The target was a DUF6794 domain-containing protein from Prevotellaceae.

Target sequence: MARCPKTAAEAFKRLDKRLSEGEKKAIRDAEDMVEFHFSLGLWIRNYWIHTGERENLESLLKDVGEPEFLIGDMASSAILDAYQKHLKE

Starting nanobody, numbered sequentially: QVQLVESGGGSVQAGGSLRLSCAASGSTSSVDAYGWFRQAPGKEREGVAALDKNDGSTYYANSVKGRFTVSLDNAKNTVYLQMNSLKPEDTALYYCAAIEVDEPVVSSKSAIKYWGQGTQVTVSA

A model of the two together, with the target as the first chain:
Amino acid sequence: MARCPKTAAEAFKRLDKRLSEGEKKAIRDAEDMVEFHFSLGLWIRNYWIHTGERENLESLLKDVGEPEFLIGDMASSAILDAYQKHLKE
Amino acid sequence: QVQLVESGGGSVQAGGSLRLSCAASGSTSSVDAYGWFRQAPGKEREGVAALDKNDGSTYYANSVKGRFTVSLDNAKNTVYLQMNSLKPEDTALYYCAAIEVDEPVVSSKSAIKYWGQGTQVTVSA
Repeated sequence: MARCPKTAAEAFKRLDKRLSEGEKKAIRDAEDMVEFHFSLGLWIRNYWIHTGERENLESLLKDVGEPEFLIGDMASSAILDAYQKHLKE
Repeated sequence: QVQLVESGGGSVQAGGSLRLSCAASGSTSSVDAYGWFRQAPGKEREGVAALDKNDGSTYYANSVKGRFTVSLDNAKNTVYLQMNSLKPEDTALYYCAAIEVDEPVVSSKSAIKYWGQGTQVTVSA
């Protein structure tokens, strides 16, 4: 399967399945997302953003309502912010 | 297996500068990021700075922004922490850390795979 999900729904299902309830609570309740940059954000950059699957990443960014050209930490931050919003719903 | 050896610690007066080095050896191709942490006596170990090896982005604790700079020399597999305008509050044992993420985790402590032994920094008033 492709490493980078094409949609927010697929991305969030993967994260929901792999993260514990305690981890999801930490993300949901965080006042800022900087601390996750060294952990979940790094994993997202490694496995979803730096994979060379640019078309999938662009689709995902569009689906979360962010600019398709984002790369690196800006892209992972956009995805993390969207995931936090998802966990608050 | 990655080994991390810190050096460059020492004593300096407030306002001074030090440059810490962390030589990484072993299976360094698997390292995703390097970080600097510190621990003062009686306090919890805290993150100071980190560098994402893949895209070069850097992160700093608010207490050190504008004063500290993390960098990487890929040819030497050596991470540096340039510490300027040092304050007595920066006194601590400074650790280098190597981060490898195989699984989604939310805690930076859980993502850290290797630690150095630490180098002491002491800042006198």

All structures and outcomes were computed rather than measured, each effect coming from a comparison of predicted interfaces.

The first variant carried D55→N in the binder's CDR2. The starting design, our initial baseline, could not be placed reliably on the target, so D55 had no known partners. With this mutation, binding was expected to decrease. The variant's placement was also uncertain, so no contact explained the cost of removing the charge.

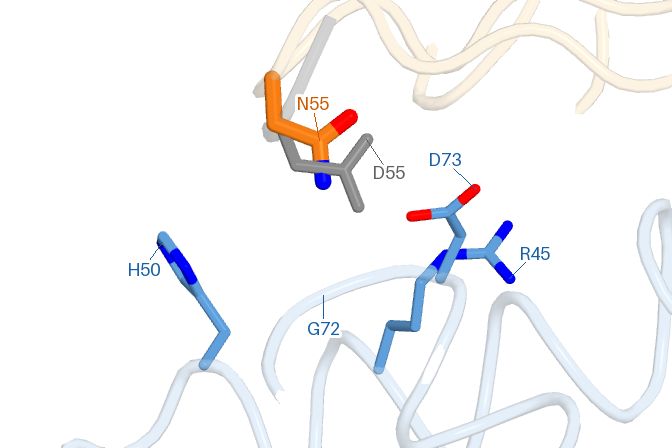
D55→N beside target R45, H50 and D73, with the old side chain gray, the new one orange and target residues blue. In every panel, a dashed line is a polar contact in that particular model; a bond that most other predictions lack is treated as absent in the text.

V106→D put a charge in place of a hydrophobic CDR3 side chain whose contacts were likewise unknown. In its presence, predicted binding appeared diminished. No dependable pose emerged to show why.

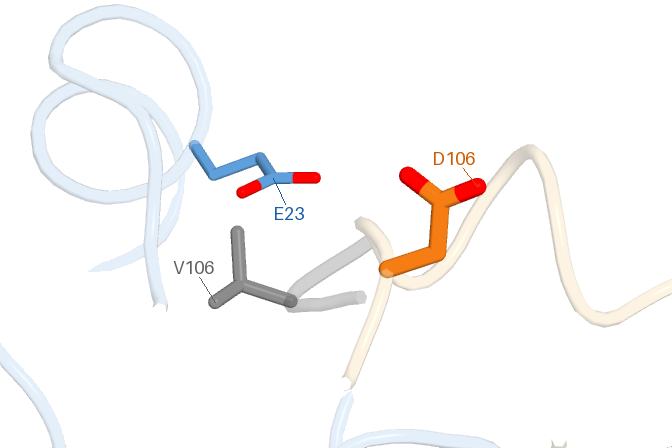
V106→D near target E23, with the old binder laid onto the new pose.

D52→Q exchanged a CDR2 carboxylate, again without assignable partners, for a longer, neutral amide. It likely left modeled complex formation unaffected, and the docking remained unresolved.

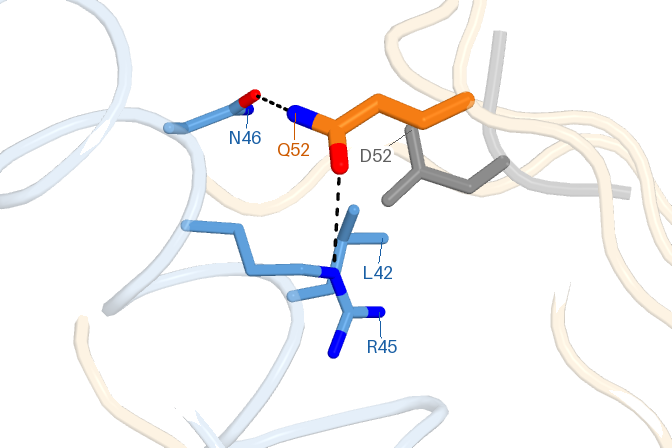
D52→Q with target L42, R45 and N46.

D52→N tried the shorter amide at the same position. When it was modeled, the complex was destabilized. Both amides removed the charge, so charge alone could not explain their different outcomes, and there was still no trustworthy pose to consult.

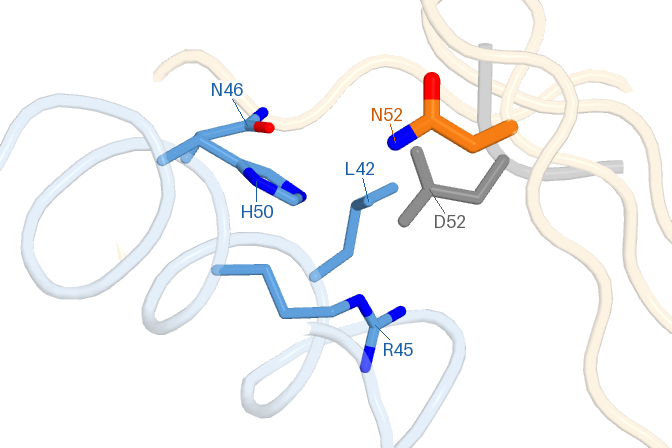
D52→N with target L42, R45, N46 and H50.

S107→T added a methyl group to a CDR3 serine of unknown contacts. The prediction marked this as probably a better binder, and it became the baseline. The nanobody now had a credible pose, although T107 only grazed target S39. So light a contact hardly explained the gain; the branched threonine may instead have restricted the loop's shape.

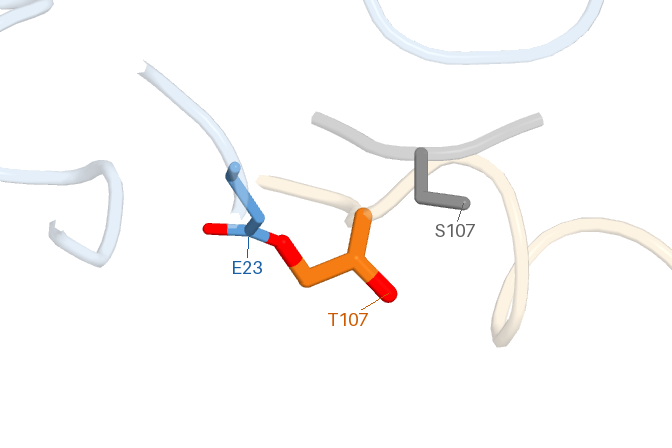
S107→T near target E23, with the old binder laid onto the new pose.

Y59→H altered a CDR2 tyrosine that lay against target H37, R45 and D73 and hydrogen-bonded to R45. It was predicted to be detrimental to binding relative to the baseline. The pose became uncertain again, perhaps because the smaller ring could not reach the same partners.

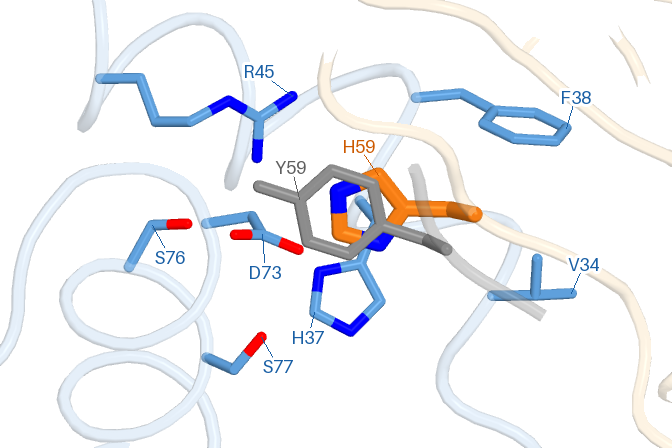
Y59→H among target H37, R45, D73 and S76.

V105→M lengthened a CDR3 residue that had no consistent contact with the target. Binding was expected to stay level, and valine was retained. M105 formed a backbone-to-backbone hydrogen bond with target L40. Elsewhere, binder K109 gained a salt bridge to target E35, while binder A111 left target S39. These changes may have offset one another.

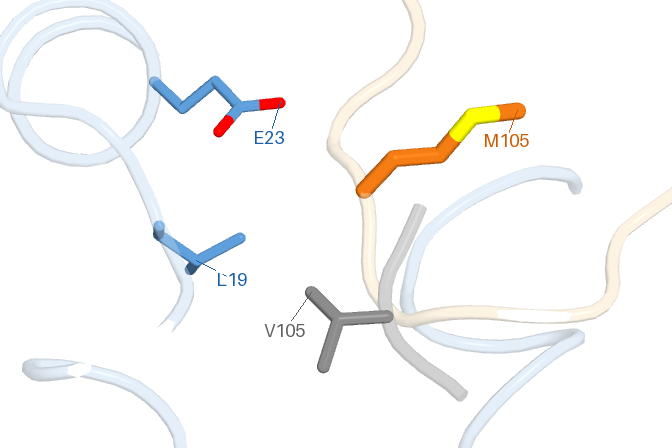
V105→M near target L19 and E23, with the old binder laid onto the new pose.

Y59→V removed both the ring and the hydroxyl of the tyrosine that met target H37, R45 and D73. With valine there, predicted binding appeared greatly diminished. No reliable pose survived, and a short, branched side chain probably could not span that patch.

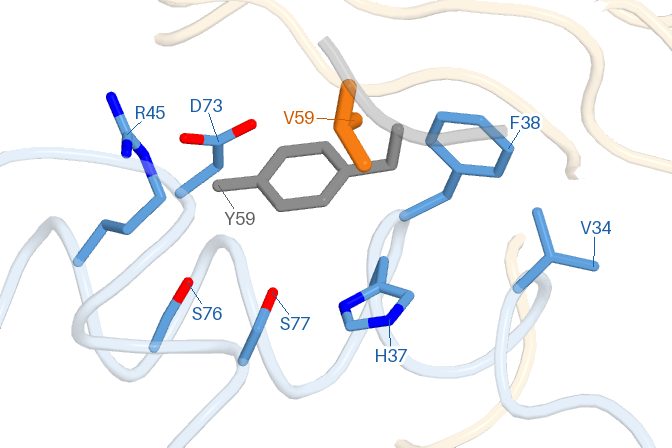
Y59→V among target H37, R45, D73 and S76.

D52→N was tried again on the T107 baseline, where D52 rested against target R45 in a salt bridge. The model indicated that it strongly disfavored complex formation, and the placement became unreliable. Losing the charge pair was a plausible cause here, although glutamine's neutral result in the starting design cautioned against blaming charge alone.

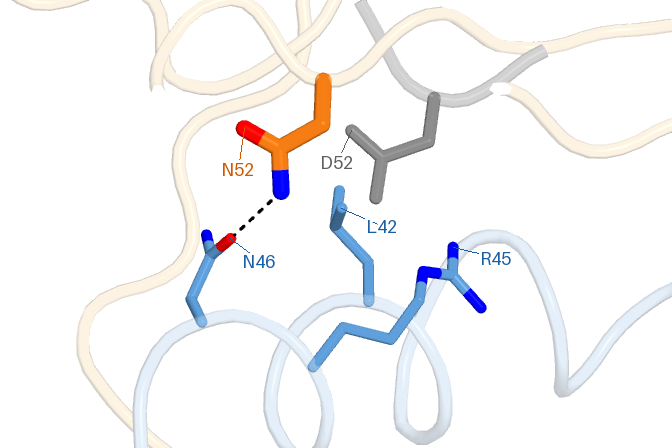
D52→N with target L42, R45 and N46.

Y59→K put a flexible, positive side chain where tyrosine had touched target H37, R45 and D73. When this was modeled, the complex was destabilized and lost its defined pose. Repulsion from R45 may have contributed, but the simplest reading of all three replacements was that the site preferred tyrosine's broad ring and hydroxyl.

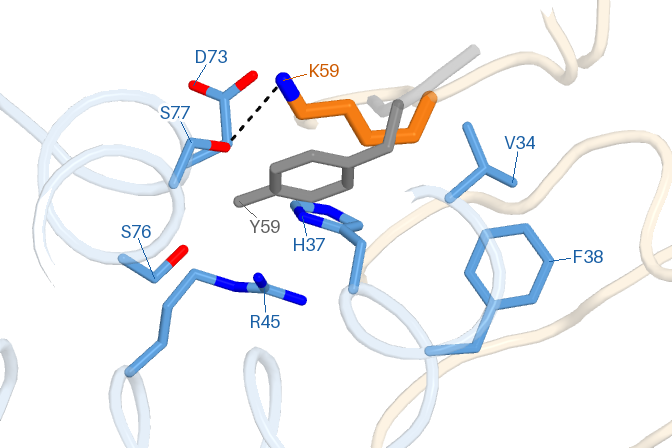
Y59→K among target H37, R45, D73 and S76.

A33→L enlarged a CDR1 alanine that only brushed target L42. The computed verdict was a probable improvement in binding, and L33 joined T107 in the baseline. Leucine nestled against target F38 and L42, likely covering hydrophobic surface that alanine could not reach. Binder D55 and K109 also gained salt bridges to target R45 and E35, respectively, while binder Y59 and A111 lost their respective packing against target D73 and S39.

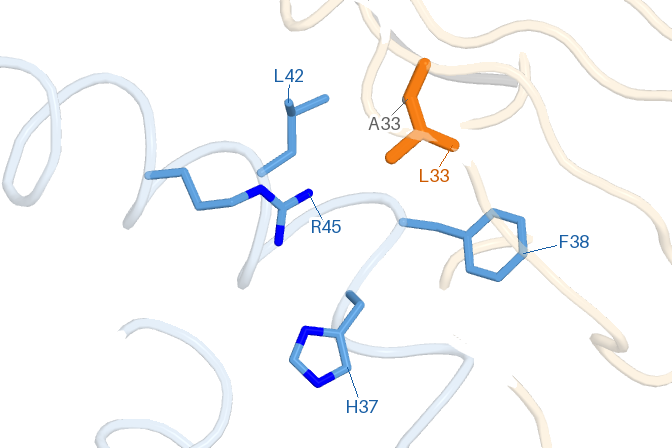
A33→L with target H37, F38, L42 and R45.

S57→I replaced a small CDR2 serine that lightly touched target R45 and D73. It was predicted to be highly detrimental to binding. The nanobody could no longer be placed reliably, suggesting that a bulky, nonpolar group fitted poorly beside these charged residues.

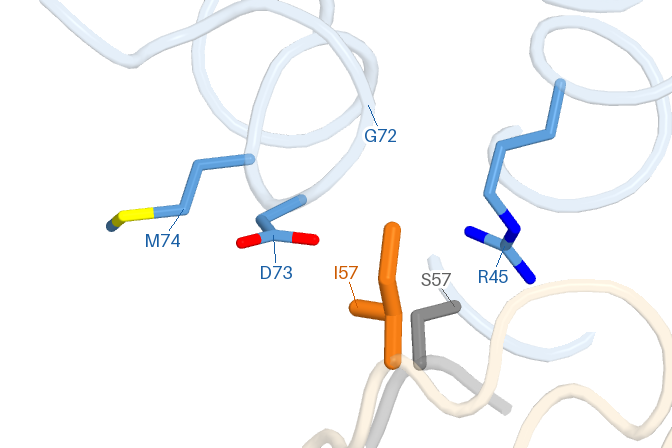
S57→I with target R45, G72, D73 and M74.

D55→Q changed the CDR2 aspartate that now formed a salt bridge with target R45 and both touched and hydrogen-bonded to target H50. Binding was expected to decrease relative to the baseline. Glutamine kept the H50 interactions and lay against R45, but could not pair with its charge. Together with the earlier asparagine result, this suggested a preference for aspartate.

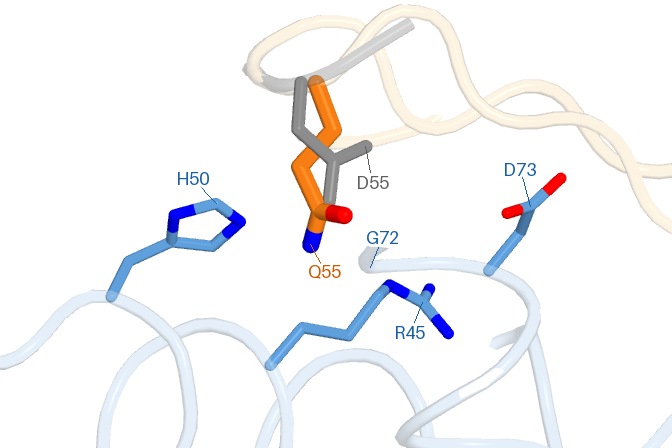
D55→Q beside target R45, H50 and D73.

S29→D added a charge at a CDR1 position with no lasting target contact. In its presence, predicted binding appeared unaffected, and the mutation was not kept. Aspartate found no steady partner either, presumably because the position lay outside the interface.

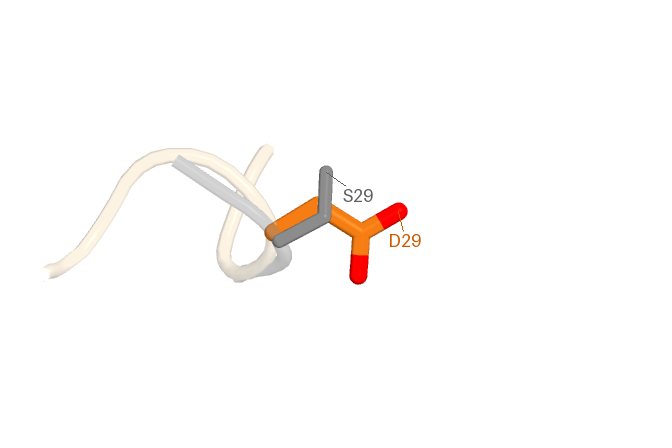
S29→D, with no target residue close enough to be drawn.

S57→D placed a carboxylate where serine had skimmed target R45 and D73. It likely disfavored complex formation, according to the model. D57 pressed against target D73, bringing two negative charges together, and binder D55 lost its salt bridge to target R45. Repulsion was a likely factor, and with isoleucine also disfavored, the position seemed suited to something small and neutral.

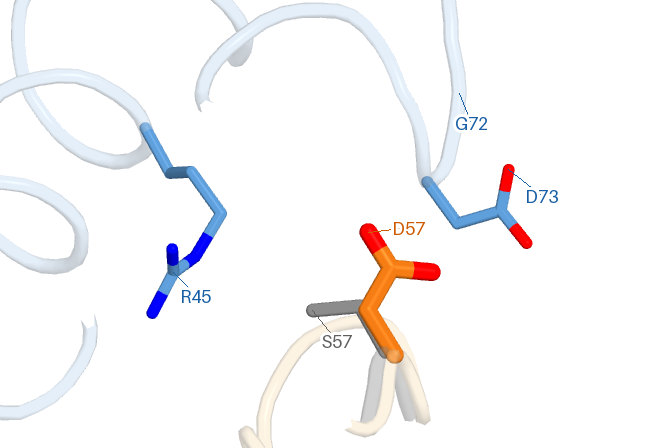
S57→D with target R45, G72 and D73.

I99→V trimmed one carbon from a CDR3 residue that leaned on target F38. When it was modeled, the complex was stabilized, and V99 entered the baseline. Valine still met F38, but the salt bridge from binder D55 to target R45 disappeared, as did the backbone hydrogen bond from binder V106 to target S39. The contacts therefore did not explain the gain, though the smaller side chain may have eased crowding around F38.

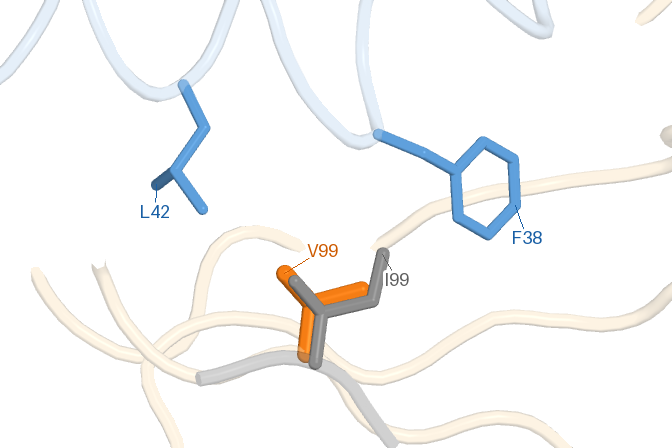
I99→V with target F38 and L42.

I112→T put a smaller, polar residue at a CDR3 position that just reached target F38. It was predicted to be detrimental to binding, so isoleucine stayed. Threonine had no persistent target contact, although binder A111 returned to target S39. Even marginal hydrophobic cover for F38 may have been useful.

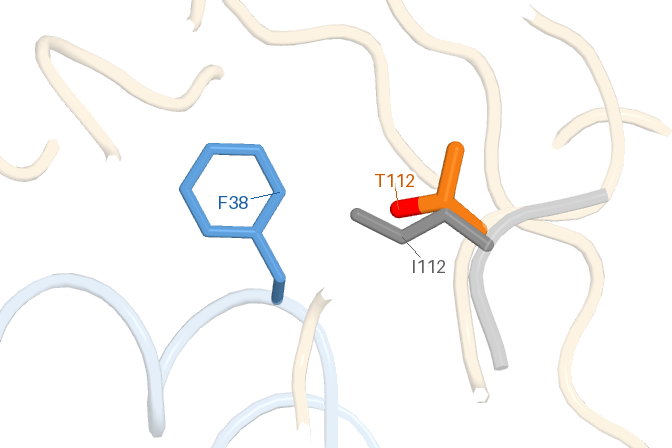
I112→T with target F38.

The best design combined A33→L, I99→V and S107→T. Its modeled interface was well defined, and it was predicted to bind far better than the starting nanobody.

Final sequence: QVQLVESGGGSVQAGGSLRLSCAASGSTSSVDLYGWFRQAPGKEREGVAALDKNDGSTYYANSVKGRFTVSLDNAKNTVYLQMNSLKPEDTALYYCAAVEVDEPVVTSKSAIKYWGQGTQVTVSA

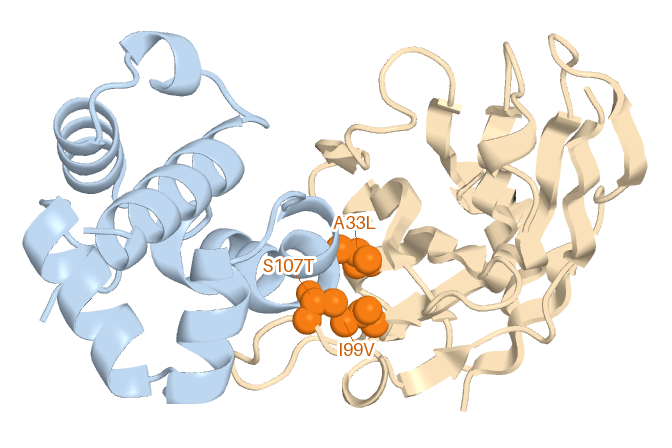
The final complex, with the target pale blue, the binder pale orange and the side chains that differ from the start as orange spheres.

Overall, the predictions favored well-fitted hydrophobic cover for target F38 and L42. Leucine beat alanine at binder position 33, valine beat isoleucine at 99, and isoleucine beat threonine at 112, so fit seemed to matter more than bulk. Binder F37 and A50 also lay against target F38, and binder D32 against target L42.

Around target R45, H50 and D73, the predictions favored the original CDR2 chemistry: aspartate at 52 for the salt bridge, aspartate at 55 beside H50, a small, neutral serine at 57, and tyrosine at 59, which finally hydrogen-bonded to target R45 and S76.

In CDR3, they favored threonine at 107, which ended up against target E35 and F36, and valine over aspartate at 106, beside target E23, I27 and F36. Binder E103 and K109 formed salt bridges with target R18 and E35, respectively, and binder P104 rested on target R18 and W43, although these three positions were never varied.

The changes to avoid, by these predictions, were replacing binder Y59, neutralizing D52 or D55 in the docked design, adding bulk or negative charge at 57, and making 106 or 112 polar.